Replacements in a minibinder against a nucleoside diphosphate kinase

The starting design was a helical minibinder of 70 residues that rested mainly by its second helix on the nucleoside diphosphate kinase of Candidatus Gottesmanbacteria. All structures and outcomes here were computed, and none was confirmed by experiment.

Target sequence: MERTIVLIKPDAVSKGFIGKIITRFEKEGFLLVAAKFMRLPDDLLDDWYEHHKEKPFFPELKSFMTSTPIMAMLWEGKNVIERVRKLCGPTDASRAPKGTIRGDYGEDVQKNAIHASEDDHAASKEMDLMFLPHEIQEWKR

Starting design: STIAPLLARVAREPSLGRWARRLVREEIVYQYPQAGIRLDMAALDEIFDERHPLPPRELARRLTAFLAAQ

One end of that helix met an acidic patch. Binder R18 and R22 formed salt bridges with target D43, and binder residues 18 to 20 made backbone hydrogen bonds to target D47. Binder W19 lay among target P41, D43, L44, D47 and L129 and hydrogen bonded to the L129 backbone. Further along, binder L23 met target L129 and L132, E26 leaned on target L132, and Y30 on target H134. Binder E27 sat against target P133 and H134, hydrogen bonding to the histidine's side chain and backbone. From the binder's first helix, T2 touched target P133 and R9 formed a salt bridge with target D128.

The first mutant, E to F at both positions 26 and 27, was predicted to underperform the start by a wide margin. It could not be placed reliably on the target, so its contacts were unknown. Phenylalanine cannot supply the hydrogen bonds that E27 made to target H134, which may have been the cost. The start remained the working design.

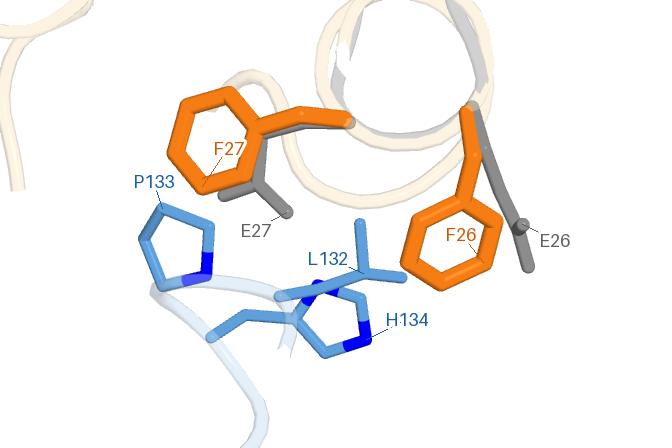
E to F at positions 26 and 27, overlaid on the earlier pose, with old side chains gray, new ones orange, and target L132, P133 and H134 blue. Dashes in these pictures mark polar contacts in a single prediction; the text follows the consensus of the predictions, so the two can differ.

E to W at position 27 with Y to L at position 30 gave far weaker predicted binding than the working design. Both original residues had met target H134, and no dependable arrangement emerged without them. Hydrophobic side chains seemed a poor substitute around this histidine.

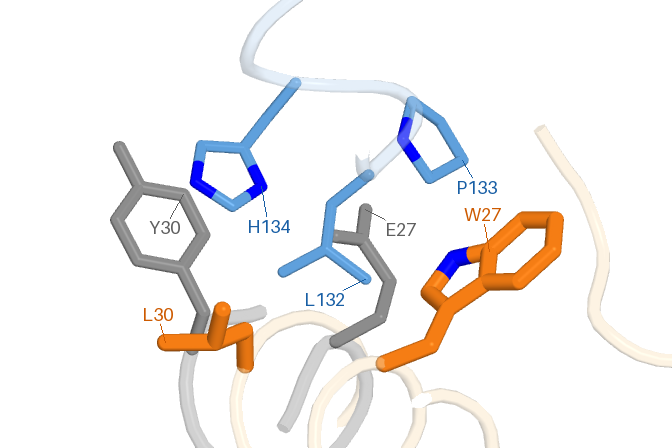
E to W at position 27 and Y to L at position 30, beside target L132, P133 and H134.

Combining G to R at position 17, R to N at 18, A to R at 20 and L to A at 23 was expected to weaken binding greatly. The binding geometry became uncertain. The set removed a charge facing target D43 and trimmed the side chain against target L129 and L132, but no single replacement could be blamed.

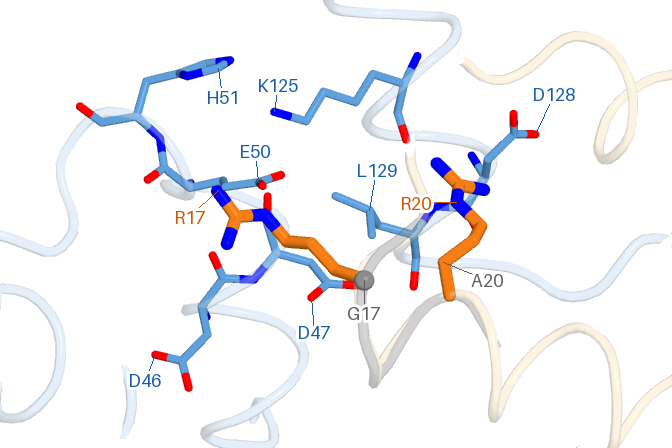
G to R at position 17 and A to R at 20, overlaid on the earlier pose near target D47, E50, D128 and L129.

With A to R at position 42, binding was likely to be comparable. Neither side chain, on the binder's third helix, kept any contact with the target, and the replacement was not carried forward.

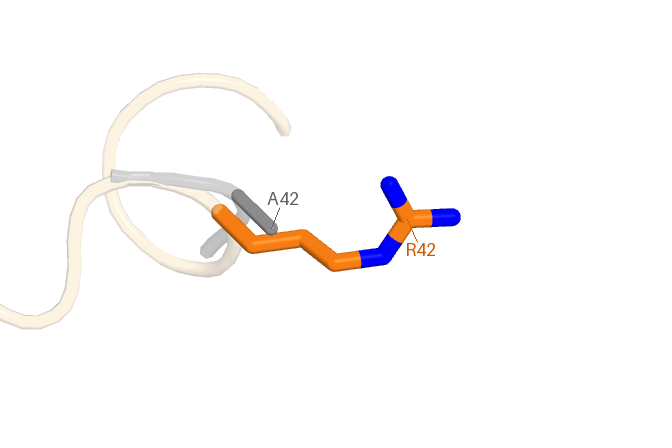
A to R at position 42, with no target residue near enough to draw.

With R to K at position 22 and L to T at position 23, the binder's modelled hold tightened. K22 preserved the salt bridge to target D43, while the smaller T23 stayed against target L132 and gave up L129. These contacts did not explain the gain, and neither replacement was tested alone. Both entered the working design.

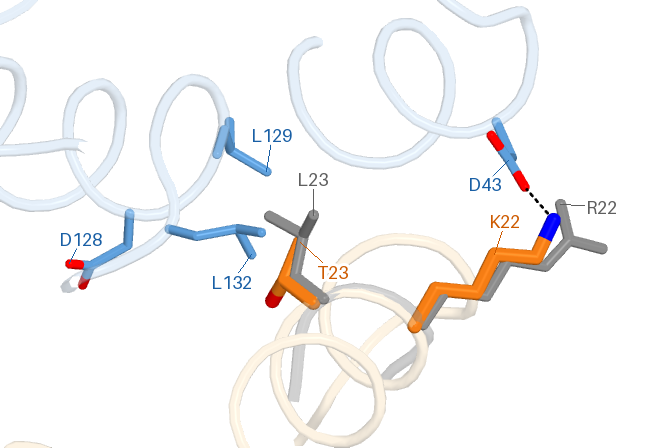
R to K at position 22 and L to T at 23, with target D43, D128, L129 and L132.

R to D at position 9 was computed to fall far short of the working design. R9 had lain against target D128 in a salt bridge, whereas D9 made no lasting contact. Aspartate is shorter and shares the charge of D128, so this lone replacement suggested that the charge pair mattered.

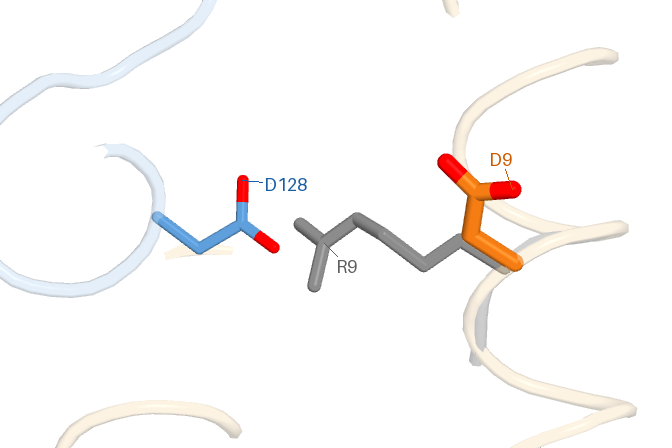
R to D at position 9, with target D128.

T to Y at position 2, R to Y at 9, R to K at 18 and E to V at 27 together made predicted binding much weaker. No trustworthy placement was found. Tyrosine could not keep the salt bridge to target D128, nor valine the hydrogen bonds to target H134, and either loss could have contributed.

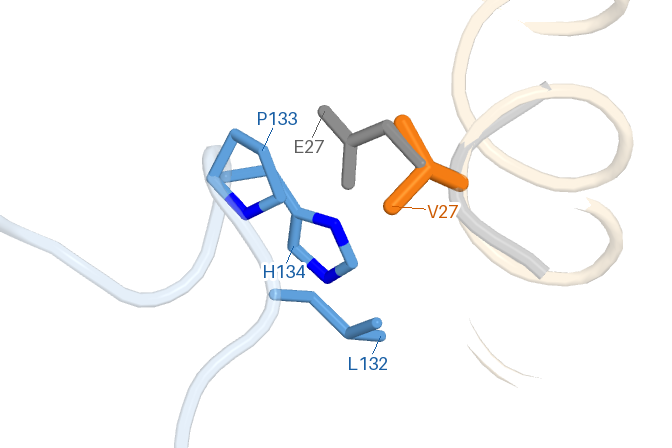
E to V at position 27, overlaid on the earlier pose by target L132, P133 and H134.

The prediction for K to R at position 22 with E to G at position 27 was a sharp weakening. R22 still paired with target D43, but G27 only grazed target L132, and the bonds to H134 were gone. Binder L6 picked up target P133, while binder R18 lost its backbone bond to target D47 and W19 its packing against target L129. The whole helix may have shifted for lack of an anchor.

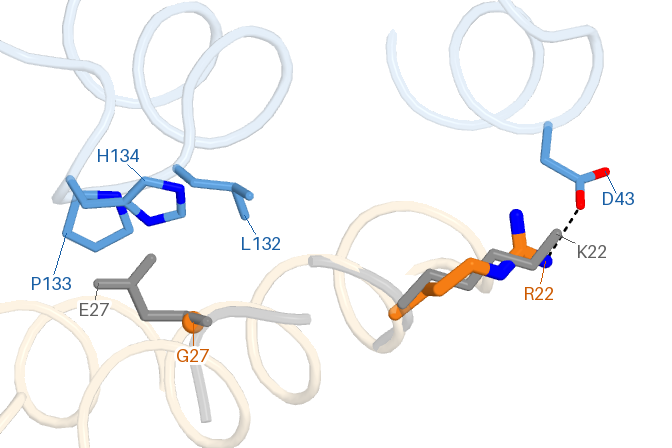
K to R at position 22 and E to G at 27, with target D43, L132, P133 and H134.

When A to R at position 20 was made alone, binding was predicted to be better. R20 kept the backbone bond to target D47, extended along target D128 and L129, and formed a salt bridge with D128. That reach and charge apparently outweighed a new close approach between binder E13 and the similarly charged D128. The replacement was kept, although it had earlier been part of a set that fared badly.

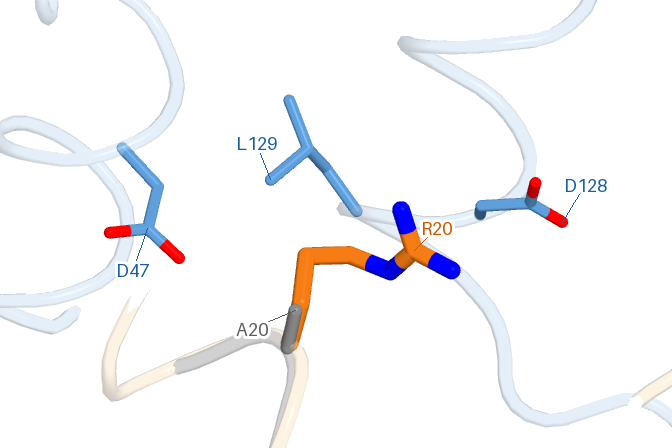
A to R at position 20, with target D47, D128 and L129.

With S to G at position 15, R to Q at 20, P to R at 33 and D to A at 45, the computed hold loosened. Q20 retained target D47 and L129 but lost D128, a plausible cause given that glutamine is uncharged. Position 15 also lost a faint contact with target E50, while binder positions 33 and 45 stayed out of the interface.

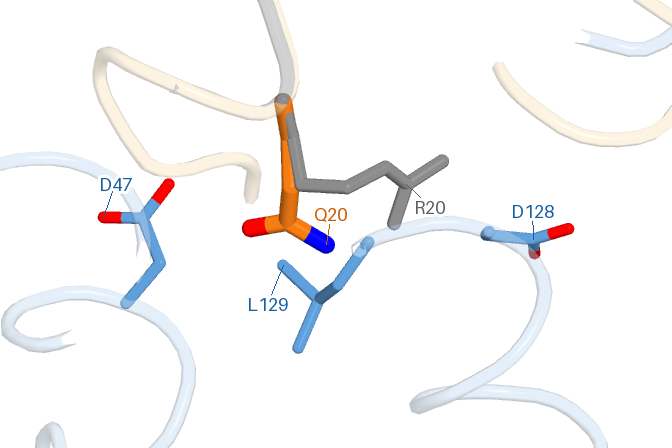
R to Q at position 20, with target D47, D128 and L129.

The mutant with R to I at position 18 and E to I at position 27 stood far below the working design in the predictions. Its position on the target was unresolved. R18 had been making a backbone bond to target D47, which need not depend on its side chain, so the loss of the E27 carboxylate seemed the likelier cause.

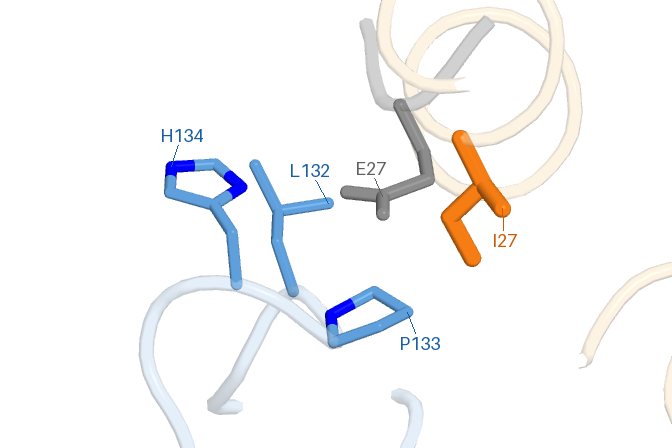
E to I at position 27, with target L132, P133 and H134.

Against the working design, E to P at position 13, R to K at 20, E to D at 26 and E to Y at 27 were modelled as far weaker. No credible complex resulted. Any relief from removing an acid near target D128 was presumably swamped by disturbing binder R20 and E27 or by stiffening the loop with proline.

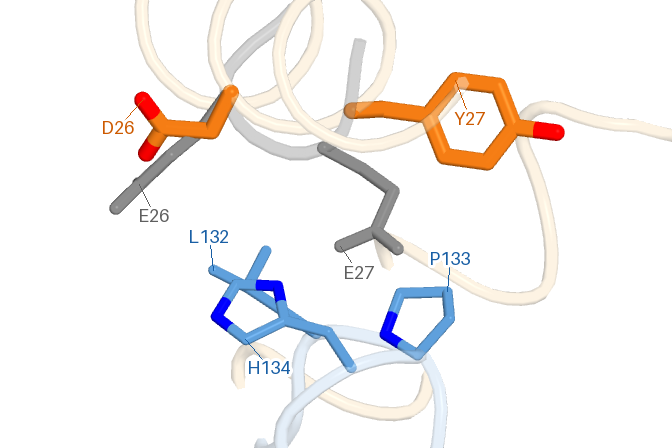
E to D at position 26 and E to Y at 27, overlaid on the earlier pose near target L132, P133 and H134.

V to I at position 24 was expected to weaken binding. Neither residue engaged the target steadily, despite lying on the second helix, so the contacts offered no explanation. The extra methyl group might have disturbed the binder's own packing.

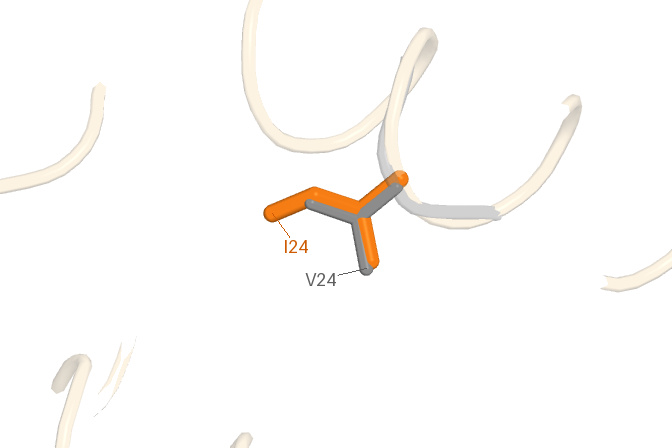
V to I at position 24, with no target residue within drawing range.

With K to R at position 22 and P to A at position 56, binding was likely to be poorer. The salt bridge to target D43 survived and binder S15 gained a hydrogen bond to target E50, but W19 lost packing with target D47, as did R20 with target L129. Position 56, on the binder's fourth helix, lay outside the interface. This hinted that lysine fitted position 22 better, without isolating it.

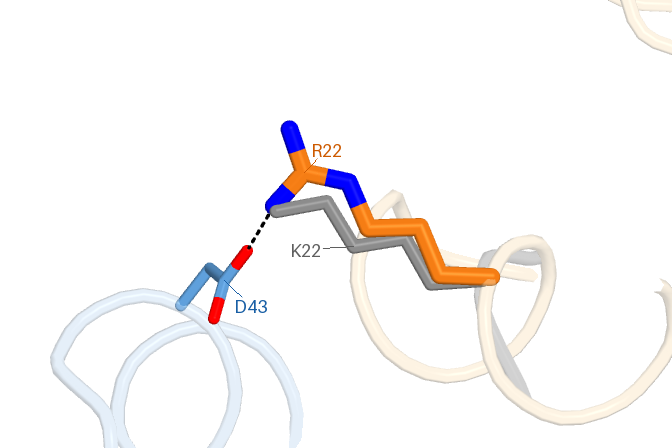
K to R at position 22, with target D43.

With K to L at position 22 and E to D at position 27, the predicted hold loosened severely. The binder found no convincing seat. Leucine removed a charge facing target D43, and aspartate, though still acidic, may have been too short to bond with target H134.

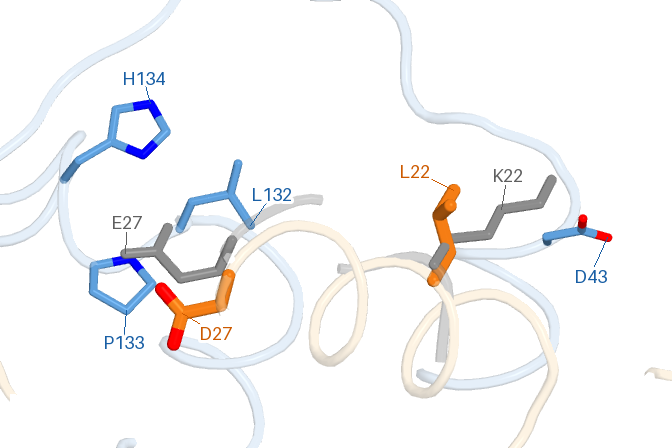
K to L at position 22 and E to D at 27, with target D43, L132, P133 and H134.

The set of P to K at position 5, E to R at 26, P to R at 33 and R to T at 38 was predicted to outperform the working design. Only position 26 touched the target, where arginine leaned on L132 as glutamate had. Binder R9 gained a hydrogen bond to target S124, and T2 left target P133. A more positive binder may have suited this acidic site, though the credit could not be divided. All four replacements were kept.

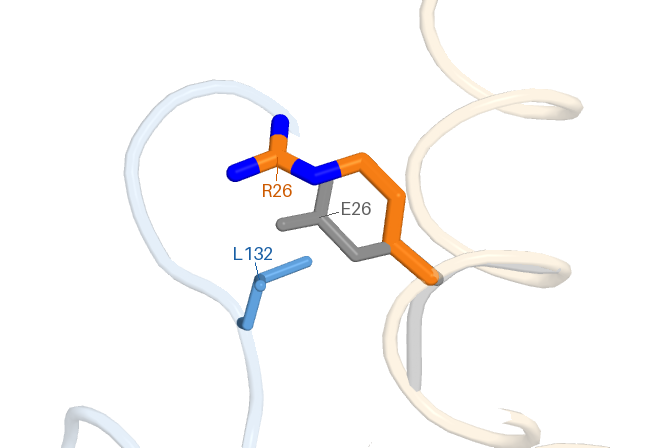
E to R at position 26, with target L132.

S to T at position 15 was computed to be about equivalent to the working design. Both small hydroxyl side chains only brushed target E50 from a binder loop, and serine stayed.

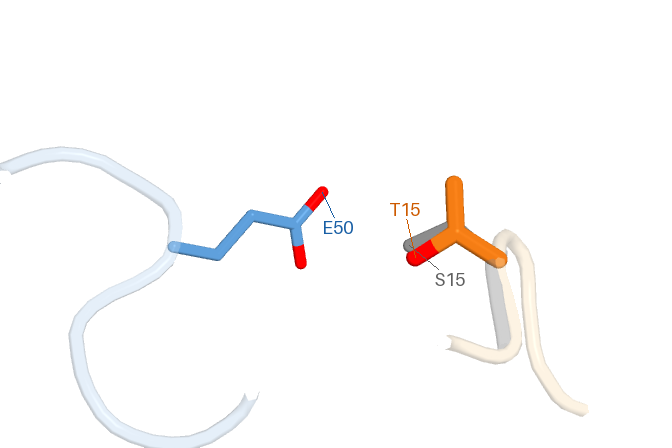
S to T at position 15, with target E50.

G to Y at position 17, R to K at 18, R to F at 26 and Y to K at 30 were together expected to weaken binding substantially. The docking was too uncertain to read. G17 had sat just within reach of target D47, where a ring might crowd the interface, but the set also altered the partners of target D43, L132 and H134. Keeping E27 was evidently not enough.

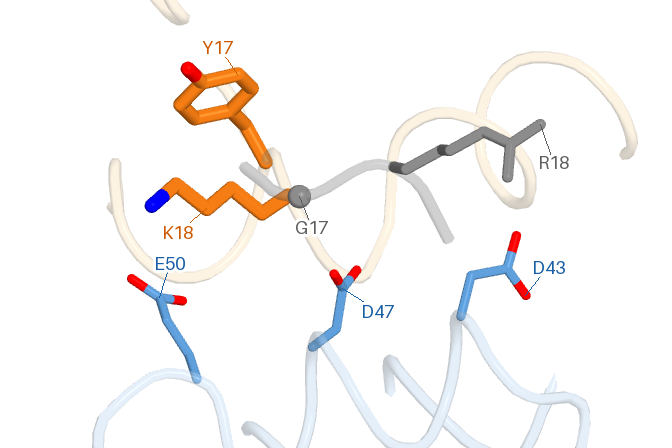
G to Y at position 17 and R to K at 18, overlaid on the earlier pose by target D43, D47 and E50.

When L to K at position 6, R to T at 26, E to R at 27 and Y to I at 30 were made, predicted binding was far poorer. No reliable pose remained. All four original residues had faced target L132, P133 or H134, L6 only faintly, and reversing the charge at position 27 probably ruled out its former hydrogen bonds.

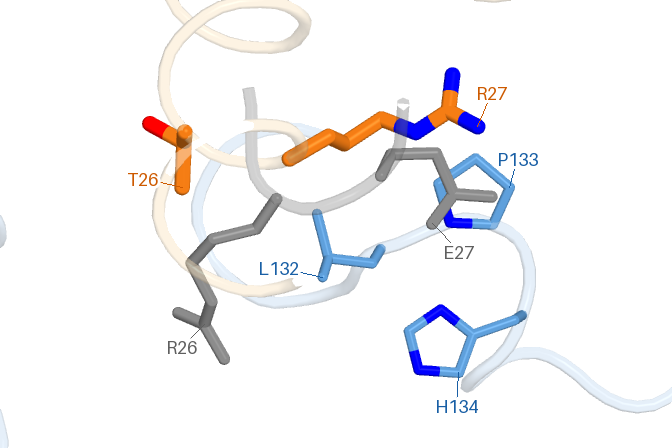
R to T at position 26 and E to R at 27, with target L132, P133 and H134.

The best design overall carried P to K at position 5, A to R at 20, R to K at 22, L to T at 23, E to R at 26, P to R at 33 and R to T at 38. It was predicted to bind far better than the start, with a confidently modelled interface.

Final design: STIAKLLARVAREPSLGRWRRKTVRREIVYQYRQAGITLDMAALDEIFDERHPLPPRELARRLTAFLAAQ

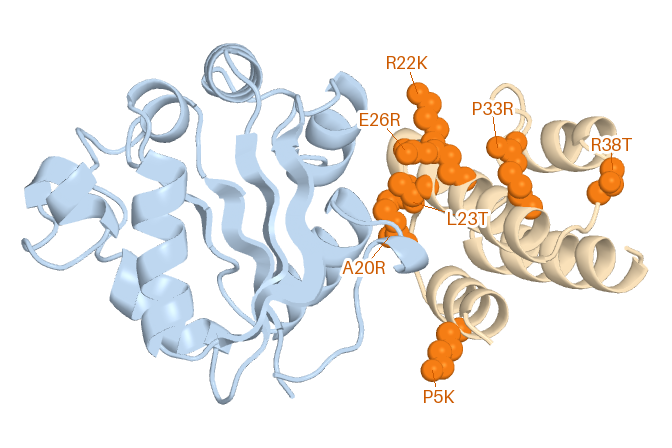
The final complex, with the target pale blue, the binder pale orange, and side chains that differ from the start as orange spheres.

The predictions favored a helix that presented positive side chains to the target's acidic patch: binder R9 and R20 for target D128, and binder R18 and K22 for target D43. The case was clearest at positions 9 and 20, where single replacements isolated the effect. Binder W19 supplied broad aromatic packing, though it was never varied, and residues 18 to 20 held target D47 through backbone bonds. Against target L132, the favored design placed a small threonine at position 23 and a long arginine at 26, each introduced alongside other changes.

At target H134, the predictions favored a hydrogen bonding glutamate at binder position 27, with tyrosine at 30. Every mutant that replaced either fared far worse, although each also carried other replacements. The predictions also argued against an acid at position 9, isoleucine at 24 and, less directly, a neutral side chain at 20 or a bulky one at 17.